Designing a minibinder against a large polyvalent protein-associated domain

A tryptophan set in a lysine-rich loop was the most distinctive residue of this binding site, which also included a helical surface mixing hydrophobic and positively charged side chains. The target was a large polyvalent protein-associated domain-containing protein from the bacterial candidate phyla.

Target sequence: MDINTEQFRKIKEEAERFYKEISEIYCPYFQETISFNAKGLDHIKFSEWNKARPIKQQYMRLRLLKLAPQVIKKSHTLQEFHETKRFERQKINSRWEKRTVMVRYYGFIAITDNLRTKVKIIIKEIERGKRFFWSIIPFWKAKKNEFNNQYKKILHNGDLETQ

Starting sequence of the 63-residue minibinder: EDKEYNVFIFKDKETGEYYAILIAEEDGKLYEYSAKSKEIPENIDEFILEALKSKGKYIADLN

The predicted pose of the binder on its target:
Amino acid sequence: MDINTEQFRKIKEEAERFYKEISEIYCPYFQETISFNAKGLDHIKFSEWNKARPIKQQYMRLRLLKLAPQVIKKSHTLQEFHETKRFERQKINSRWEKRTVMVRYYGFIAITDNLRTKVKIIIKEIERGKRFFWSIIPFWKAKKNEFNNQYKKILHNGDLETQ
Amino acid sequence: EDKEYNVFIFKDKETGEYYAILIAEEDGKLYEYSAKSKEIPENIDEFILEALKSKGKYIADLN
Repeated sequence: MDINTEQFRKIKEEAERFYKEISEIYCPYFQETISFNAKGLDHIKFSEWNKARPIKQQYMRLRLLKLAPQVIKKSHTLQEFHETKRFERQKINSRWEKRTVMVRYYGFIAITDNLRTKVKIIIKEIERGKRFFWSIIPFWKAKKNEFNNQYKKILHNGDLETQ
Repeated sequence: EDKEYNVFIFKDKETGEYYAILIAEEDGKLYEYSAKSKEIPENIDEFILEALKSKGKYIADLN
């Protein structure tokens, strides 16, 4: 194992262990539970087409992952929503047919326990399937002289699908 | 002084402790600076500065 990545590996393994223990978390906005499945875990490690996220982006998401359950439990109001149609080839009755699949993304933004840290939790829904955790995004970058302005900064520009 | 940090301040529900975590890139490497407290910090700015005084922990190469 490369010594230069040992600490990253330890944190990654801890976060993955924590993730697998979560299972389901009640979300007040939906009045139902949100699952923590393999798709969500893969998404915080990989971007589109199985390309690994840059190490810093992976690390931040893994480091913050323990906040996801507590944010979901307090998510009463939706802040962001995105929906898109996907065409997928599926084999139906021995023929390949294209099928439209509606995919929805729900964004919840929270400040943790008066500690002034903003995070975004993204929840994904495929067609009419069970909703599941998709991503956790930090909201804040700052230089040393800007630390007292953390709530005024938006760190992530991008759509809910790729975040 | 011009270095940017991703800054996170949260409570670890498992231990009951409060953390300030700053993540930065320097010379192609990723570092973490941290502080913890058993009690809720009264001054978050001072808690962040305490984390910056820590010895940065090397996490990984960026490439």

All structures here were predicted, and every binding outcome was computed from them rather than measured. Each variant was compared with the parent sequence, meaning the best design up to that point.

Y5T changed a binder loop tyrosine that rested against target F147 and made a backbone hydrogen bond with target A142. Predicted binding was greatly reduced. The variant could not be placed reliably on the target, so the reason is uncertain, but threonine may have been too small to replace the aromatic ring.

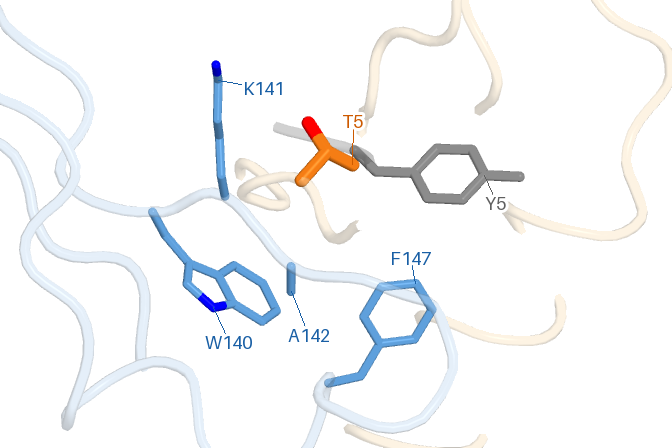
Y5T laid onto the parent's pose, with the old side chain in gray, the new one in orange and target W140, K141, A142 and F147 in blue. Here and below, any dashes link polar atoms that lie close in one sampled model; a bond that most other predictions lack is treated as absent in the text.

K57Y, in the binder's fourth strand, replaced a lysine that lay against target Q7. This reduced predicted binding. The tyrosine only grazed Q7, and binder N6 lost its hydrogen bond to target K56. A rigid ring probably fitted this polar spot less well than a flexible lysine.

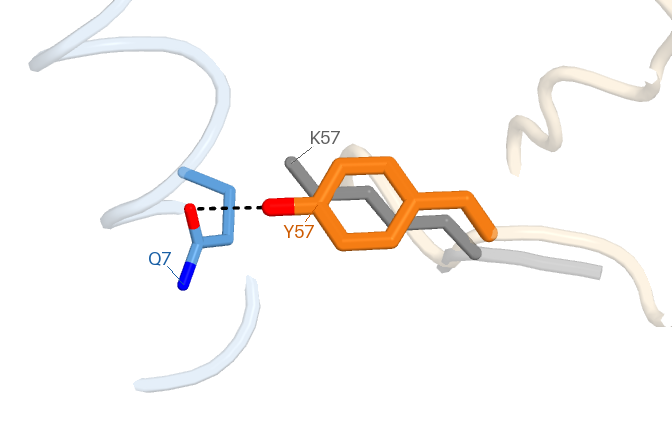
K57Y with target Q7.

In the third strand, binder E32 formed a salt bridge with target R63 and a hydrogen bond with target Y59. With E32W, predicted binding fell sharply. No dependable bound arrangement emerged, plausibly because tryptophan removed the complementary charge while adding bulk.

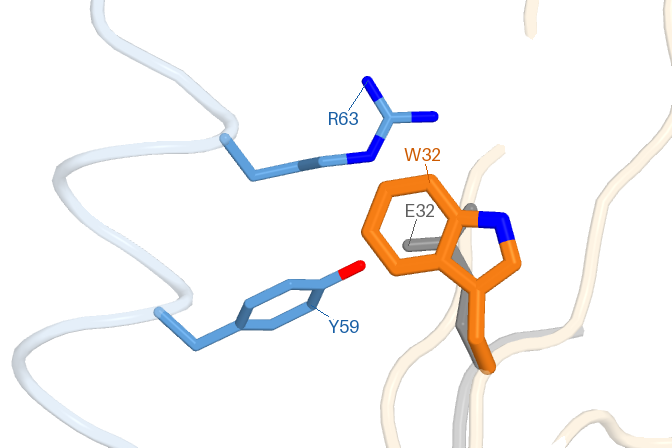
E32W overlaid on the parent's pose, with target Y59 and R63.

I9V shortened a first-strand binder residue that touched target L115 and hydrogen-bonded through its backbone to target T112 and T117. Predicted binding improved, and this variant became the parent sequence. Valine kept the L115 and T117 contacts, though not the T112 bond, and binder L49 now met target F147. Losing a methyl group may have eased the fit while preserving the beta-branched shape that favors strands.

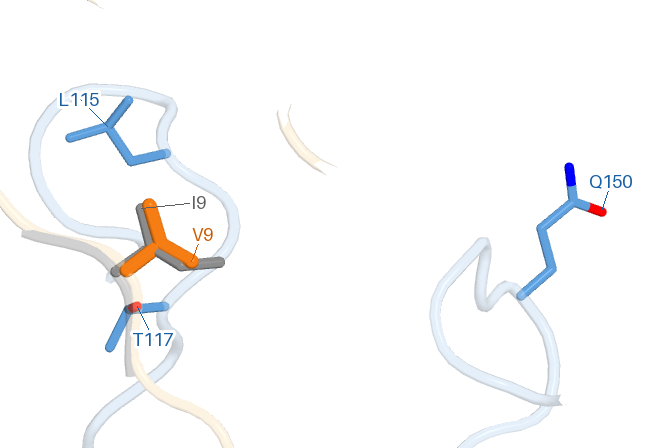
I9V with target L115, T117 and Q150.

K57I returned to the binder lysine beside target Q7. The result was a large reduction in predicted binding. Isoleucine found no lasting partner, and binder Y5 and V7 both lost touch with target F147. As with tyrosine, a stiffer, more hydrophobic residue seemed a poor match for glutamine.

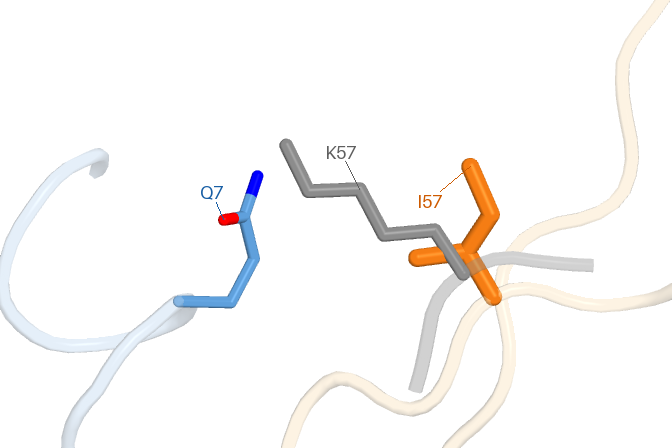
K57I with target Q7.

E32Y put tyrosine in place of the binder glutamate that engaged target Y59 and R63. Predicted binding was greatly reduced, and the binder's position became uncertain. Tyrosine can hydrogen-bond but cannot form a salt bridge, so both aromatic substitutions suggested a need for negative charge, a lack of room, or both.

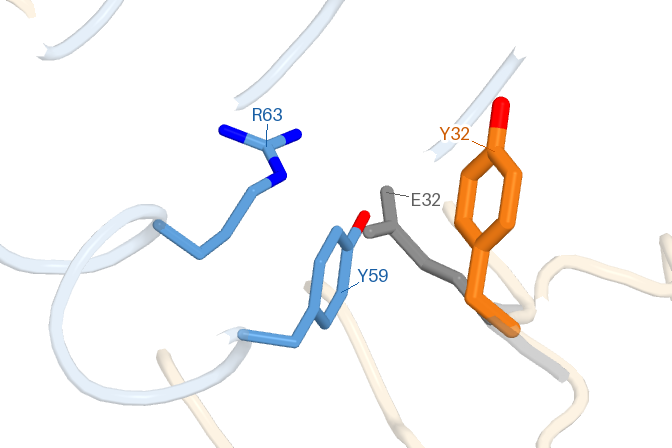
E32Y overlaid on the parent's pose, with target Y59 and R63.

On the binder's helix, D45 made a salt bridge with target R116 and touched target N148. Lengthening it through D45E reduced predicted binding severely. The glutamate lost both contacts and merely brushed target Y151, while binder V7 parted from target W140 and F147. Since the charge was the same, its exact placement probably mattered.

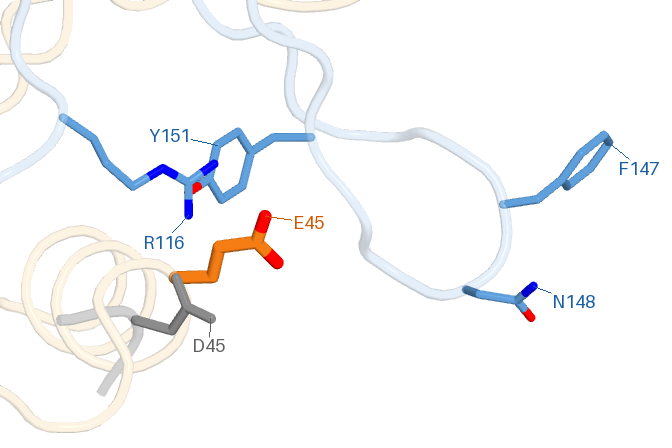
D45E with target R116, F147, N148 and Y151.

D61R reversed the charge of a fourth-strand binder residue in faint contact with target N4 and I55. Predicted binding dropped steeply. Arginine made equally faint contact with target D2 and I55, and elsewhere binder Y5 and V7 lost target F147. The local contacts did not explain so large an effect.

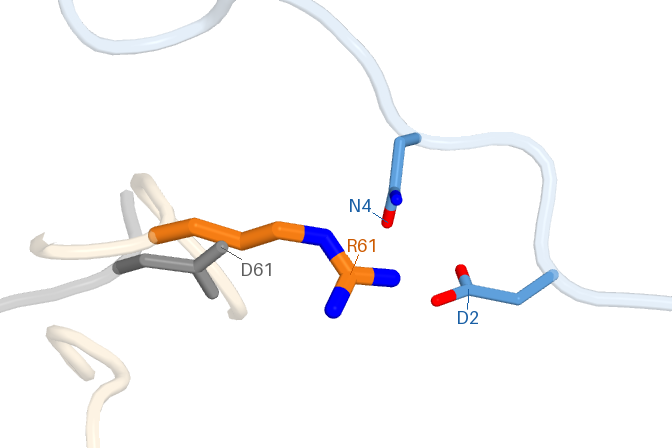
D61R with target D2 and N4.

I23L exchanged isomers in the binder's second strand, where isoleucine leaned on target Y59. Predicted binding was essentially unchanged, and the parent sequence was kept. Leucine touched target Y59 and M60, suggesting that this hydrophobic patch accepted either shape.

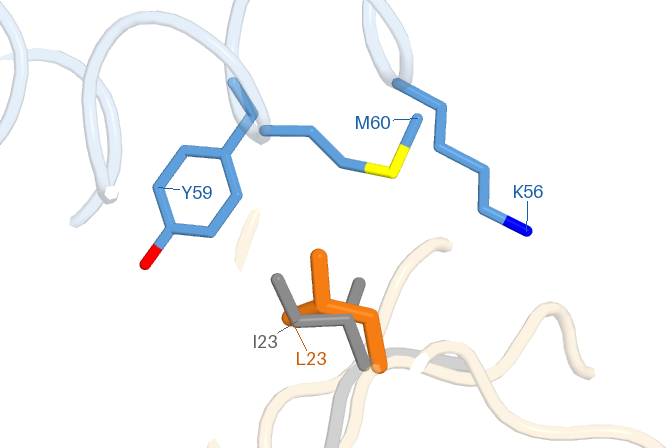
I23L with target K56, Y59 and M60.

Y5D introduced an acid where the binder's tyrosine met target F147 and the backbone of target A142. A large loss of predicted binding followed, with no trustworthy placement of the binder. Despite the nearby target lysines, aspartate apparently shared threonine's shortcoming, offering too little nonpolar surface.

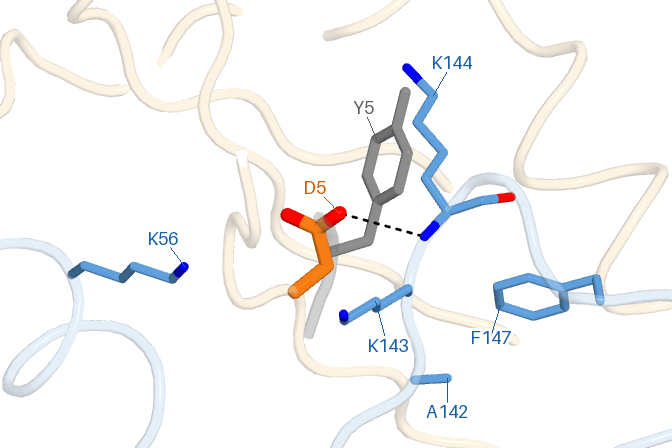
Y5D with target K56, A142, K143, K144 and F147.

K13D reversed the charge of a binder loop lysine that sat close to target K73. It improved predicted binding and was carried forward with I9V in the new parent sequence. Aspartate lay against target Q70 and hydrogen-bonded to it through the backbone, while binder V9 gained packing and a backbone hydrogen bond with target R116. Relief of repulsion between the lysines was a likely cause, even though the new acid approached target D113.

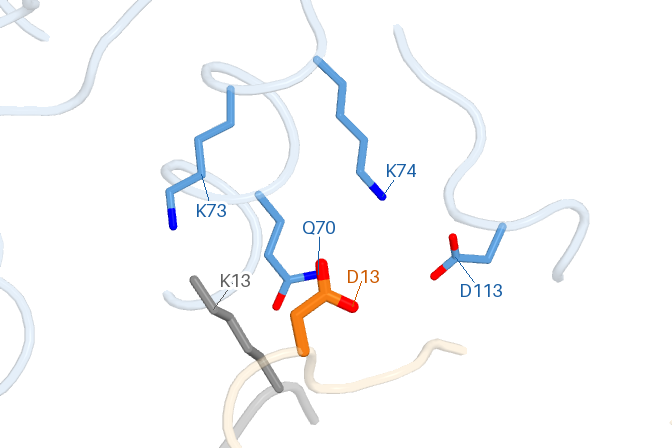
K13D with target Q70, K73, K74 and D113.

N6D altered a first-strand binder asparagine that touched target M60 and hydrogen-bonded to target K56 and the backbone of target W140. Predicted binding was reduced. Aspartate kept M60 and formed a salt bridge with K56, but the W140 bond disappeared. Asparagine's amide can donate a hydrogen bond where a carboxylate cannot, and that ability may have been worth more than the new charge pair.

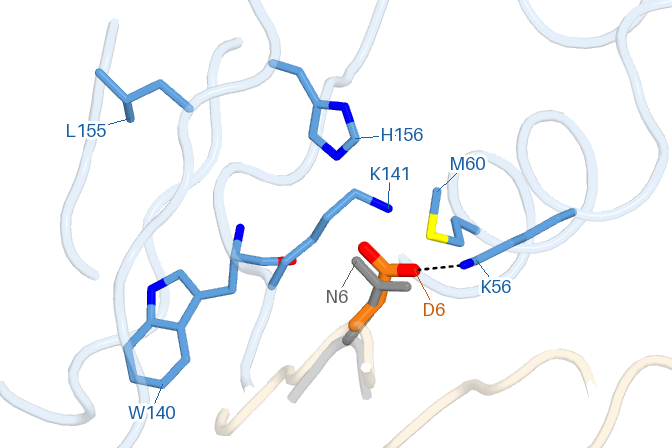
N6D with target K56, M60, W140 and K141.

Further along that strand, binder F10 nestled against target L64 and L67. F10V greatly reduced predicted binding. Valine reached only L67, the binder shifted, and its N6 and V7 lost their contacts with target W140. The large ring probably helped anchor the whole strand.

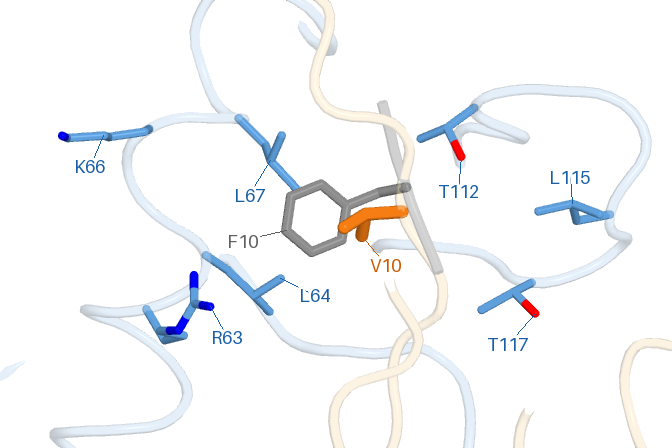
F10V with target R63, L64, K66 and L67.

K3I changed a binder loop residue whose backbone hydrogen-bonded to that of target K144. The variant showed reduced predicted binding. Isoleucine lost that bond and only skimmed target A142, K143 and K144. Its branching may have restricted the loop's shape, which is one way a side chain can disturb a backbone contact.

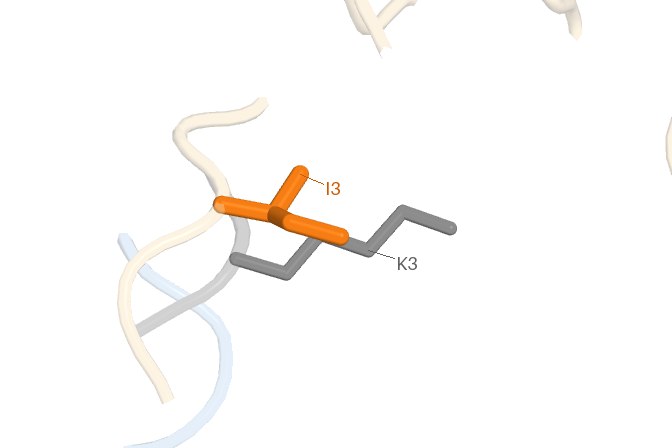
K3I, with no target residue close enough to be drawn.

V9H replaced the binder valine that touched target L115 and R116 and made backbone hydrogen bonds to target R116 and T117. Predicted binding declined. Histidine bonded to the backbones of target R116 and K118 and lay against K118, but the L115 contact went, as did those of binder N6 and V7 with target W140. Taken with I9V, this suggested that a compact hydrophobic residue seated the strand best.

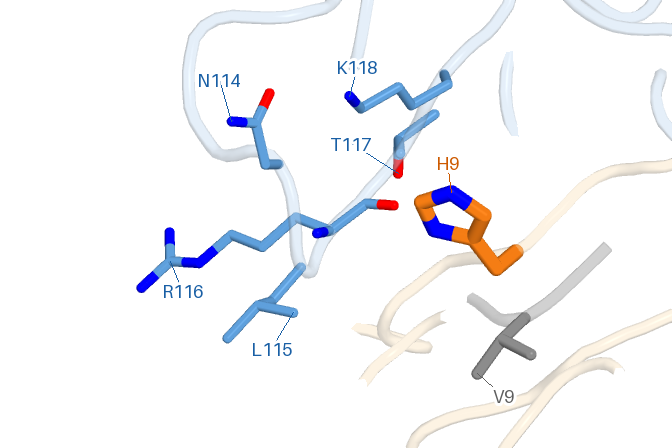
V9H with target L115, R116, T117 and K118.

V7L enlarged a first-strand binder residue lying against target W140 and F147. This lowered predicted binding. Leucine touched target W140, K141, A142 and K153 and gained a backbone hydrogen bond with W140, but it left F147, and binder N6 lost its hydrogen bonds. The added contacts seemed to displace more useful ones.

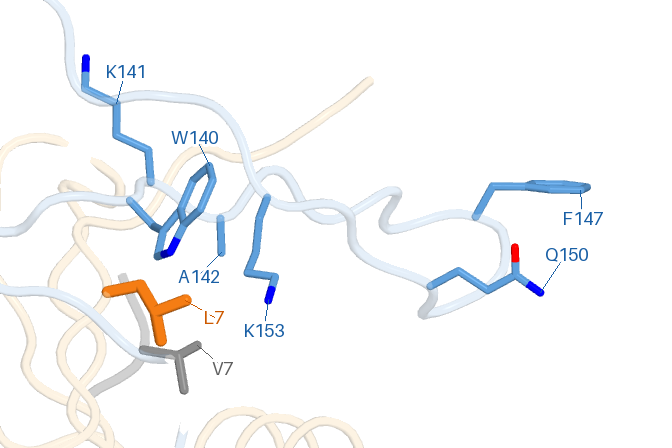
V7L with target W140, K141, A142, F147 and K153.

D13H revisited the binder loop aspartate that contacted target Q70 and lay near target D113. Predicted binding stayed about level, so aspartate was retained. Histidine touched and hydrogen-bonded to both residues, but binder E4 lost a salt bridge with target K141, and binder V9 lost its backbone bond with target R116. The tie suggested that removing lysine had mattered more than adding a negative charge.

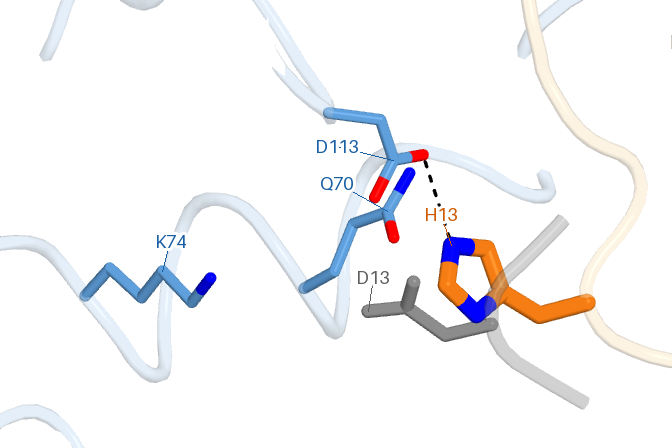
D13H with target Q70, K74 and D113.

The best design overall carried I9V and K13D, and its predicted binding was greatly improved over the start, with a confidently modelled interface.

Final sequence: EDKEYNVFVFKDDETGEYYAILIAEEDGKLYEYSAKSKEIPENIDEFILEALKSKGKYIADLN

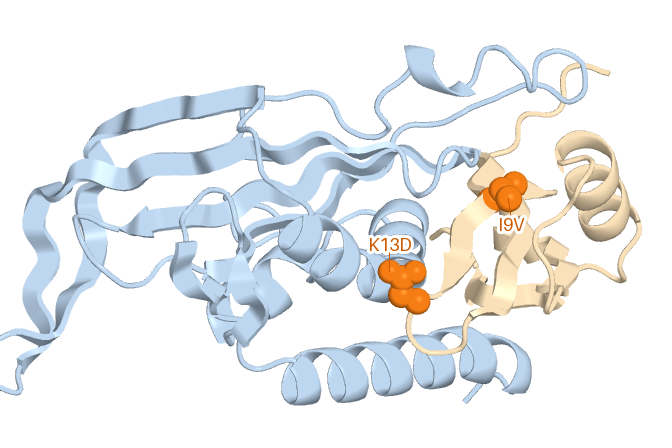
The final complex, with the target in pale blue, the binder in pale orange and the side chains from I9V and K13D as orange spheres.

The predictions favored a binder whose first strand carried the interface. That meant an amide at position 6 to link target K56 and W140, valine at 7 against target W140 and F147, valine at 9 beside target L115, and a large hydrophobic ring at 10 on target L64 and L67. Binder F8 also lay in this core but was never varied. Around it, the preferred binder residues were tyrosine at 5, lysines at 3 and 57, and aspartate at 61, with either isoleucine or leucine at 23.

The target's positive charges were best met, in these models, by binder glutamate at 32 for R63, aspartate at 45 for R116, and aspartate or histidine at 13. The predictions argued against placing a lysine near target K73, swapping the acid at 32 for an aromatic residue, lengthening the acid at 45, shrinking the rings at 5 and 10, or enlarging the valines at 7 and 9.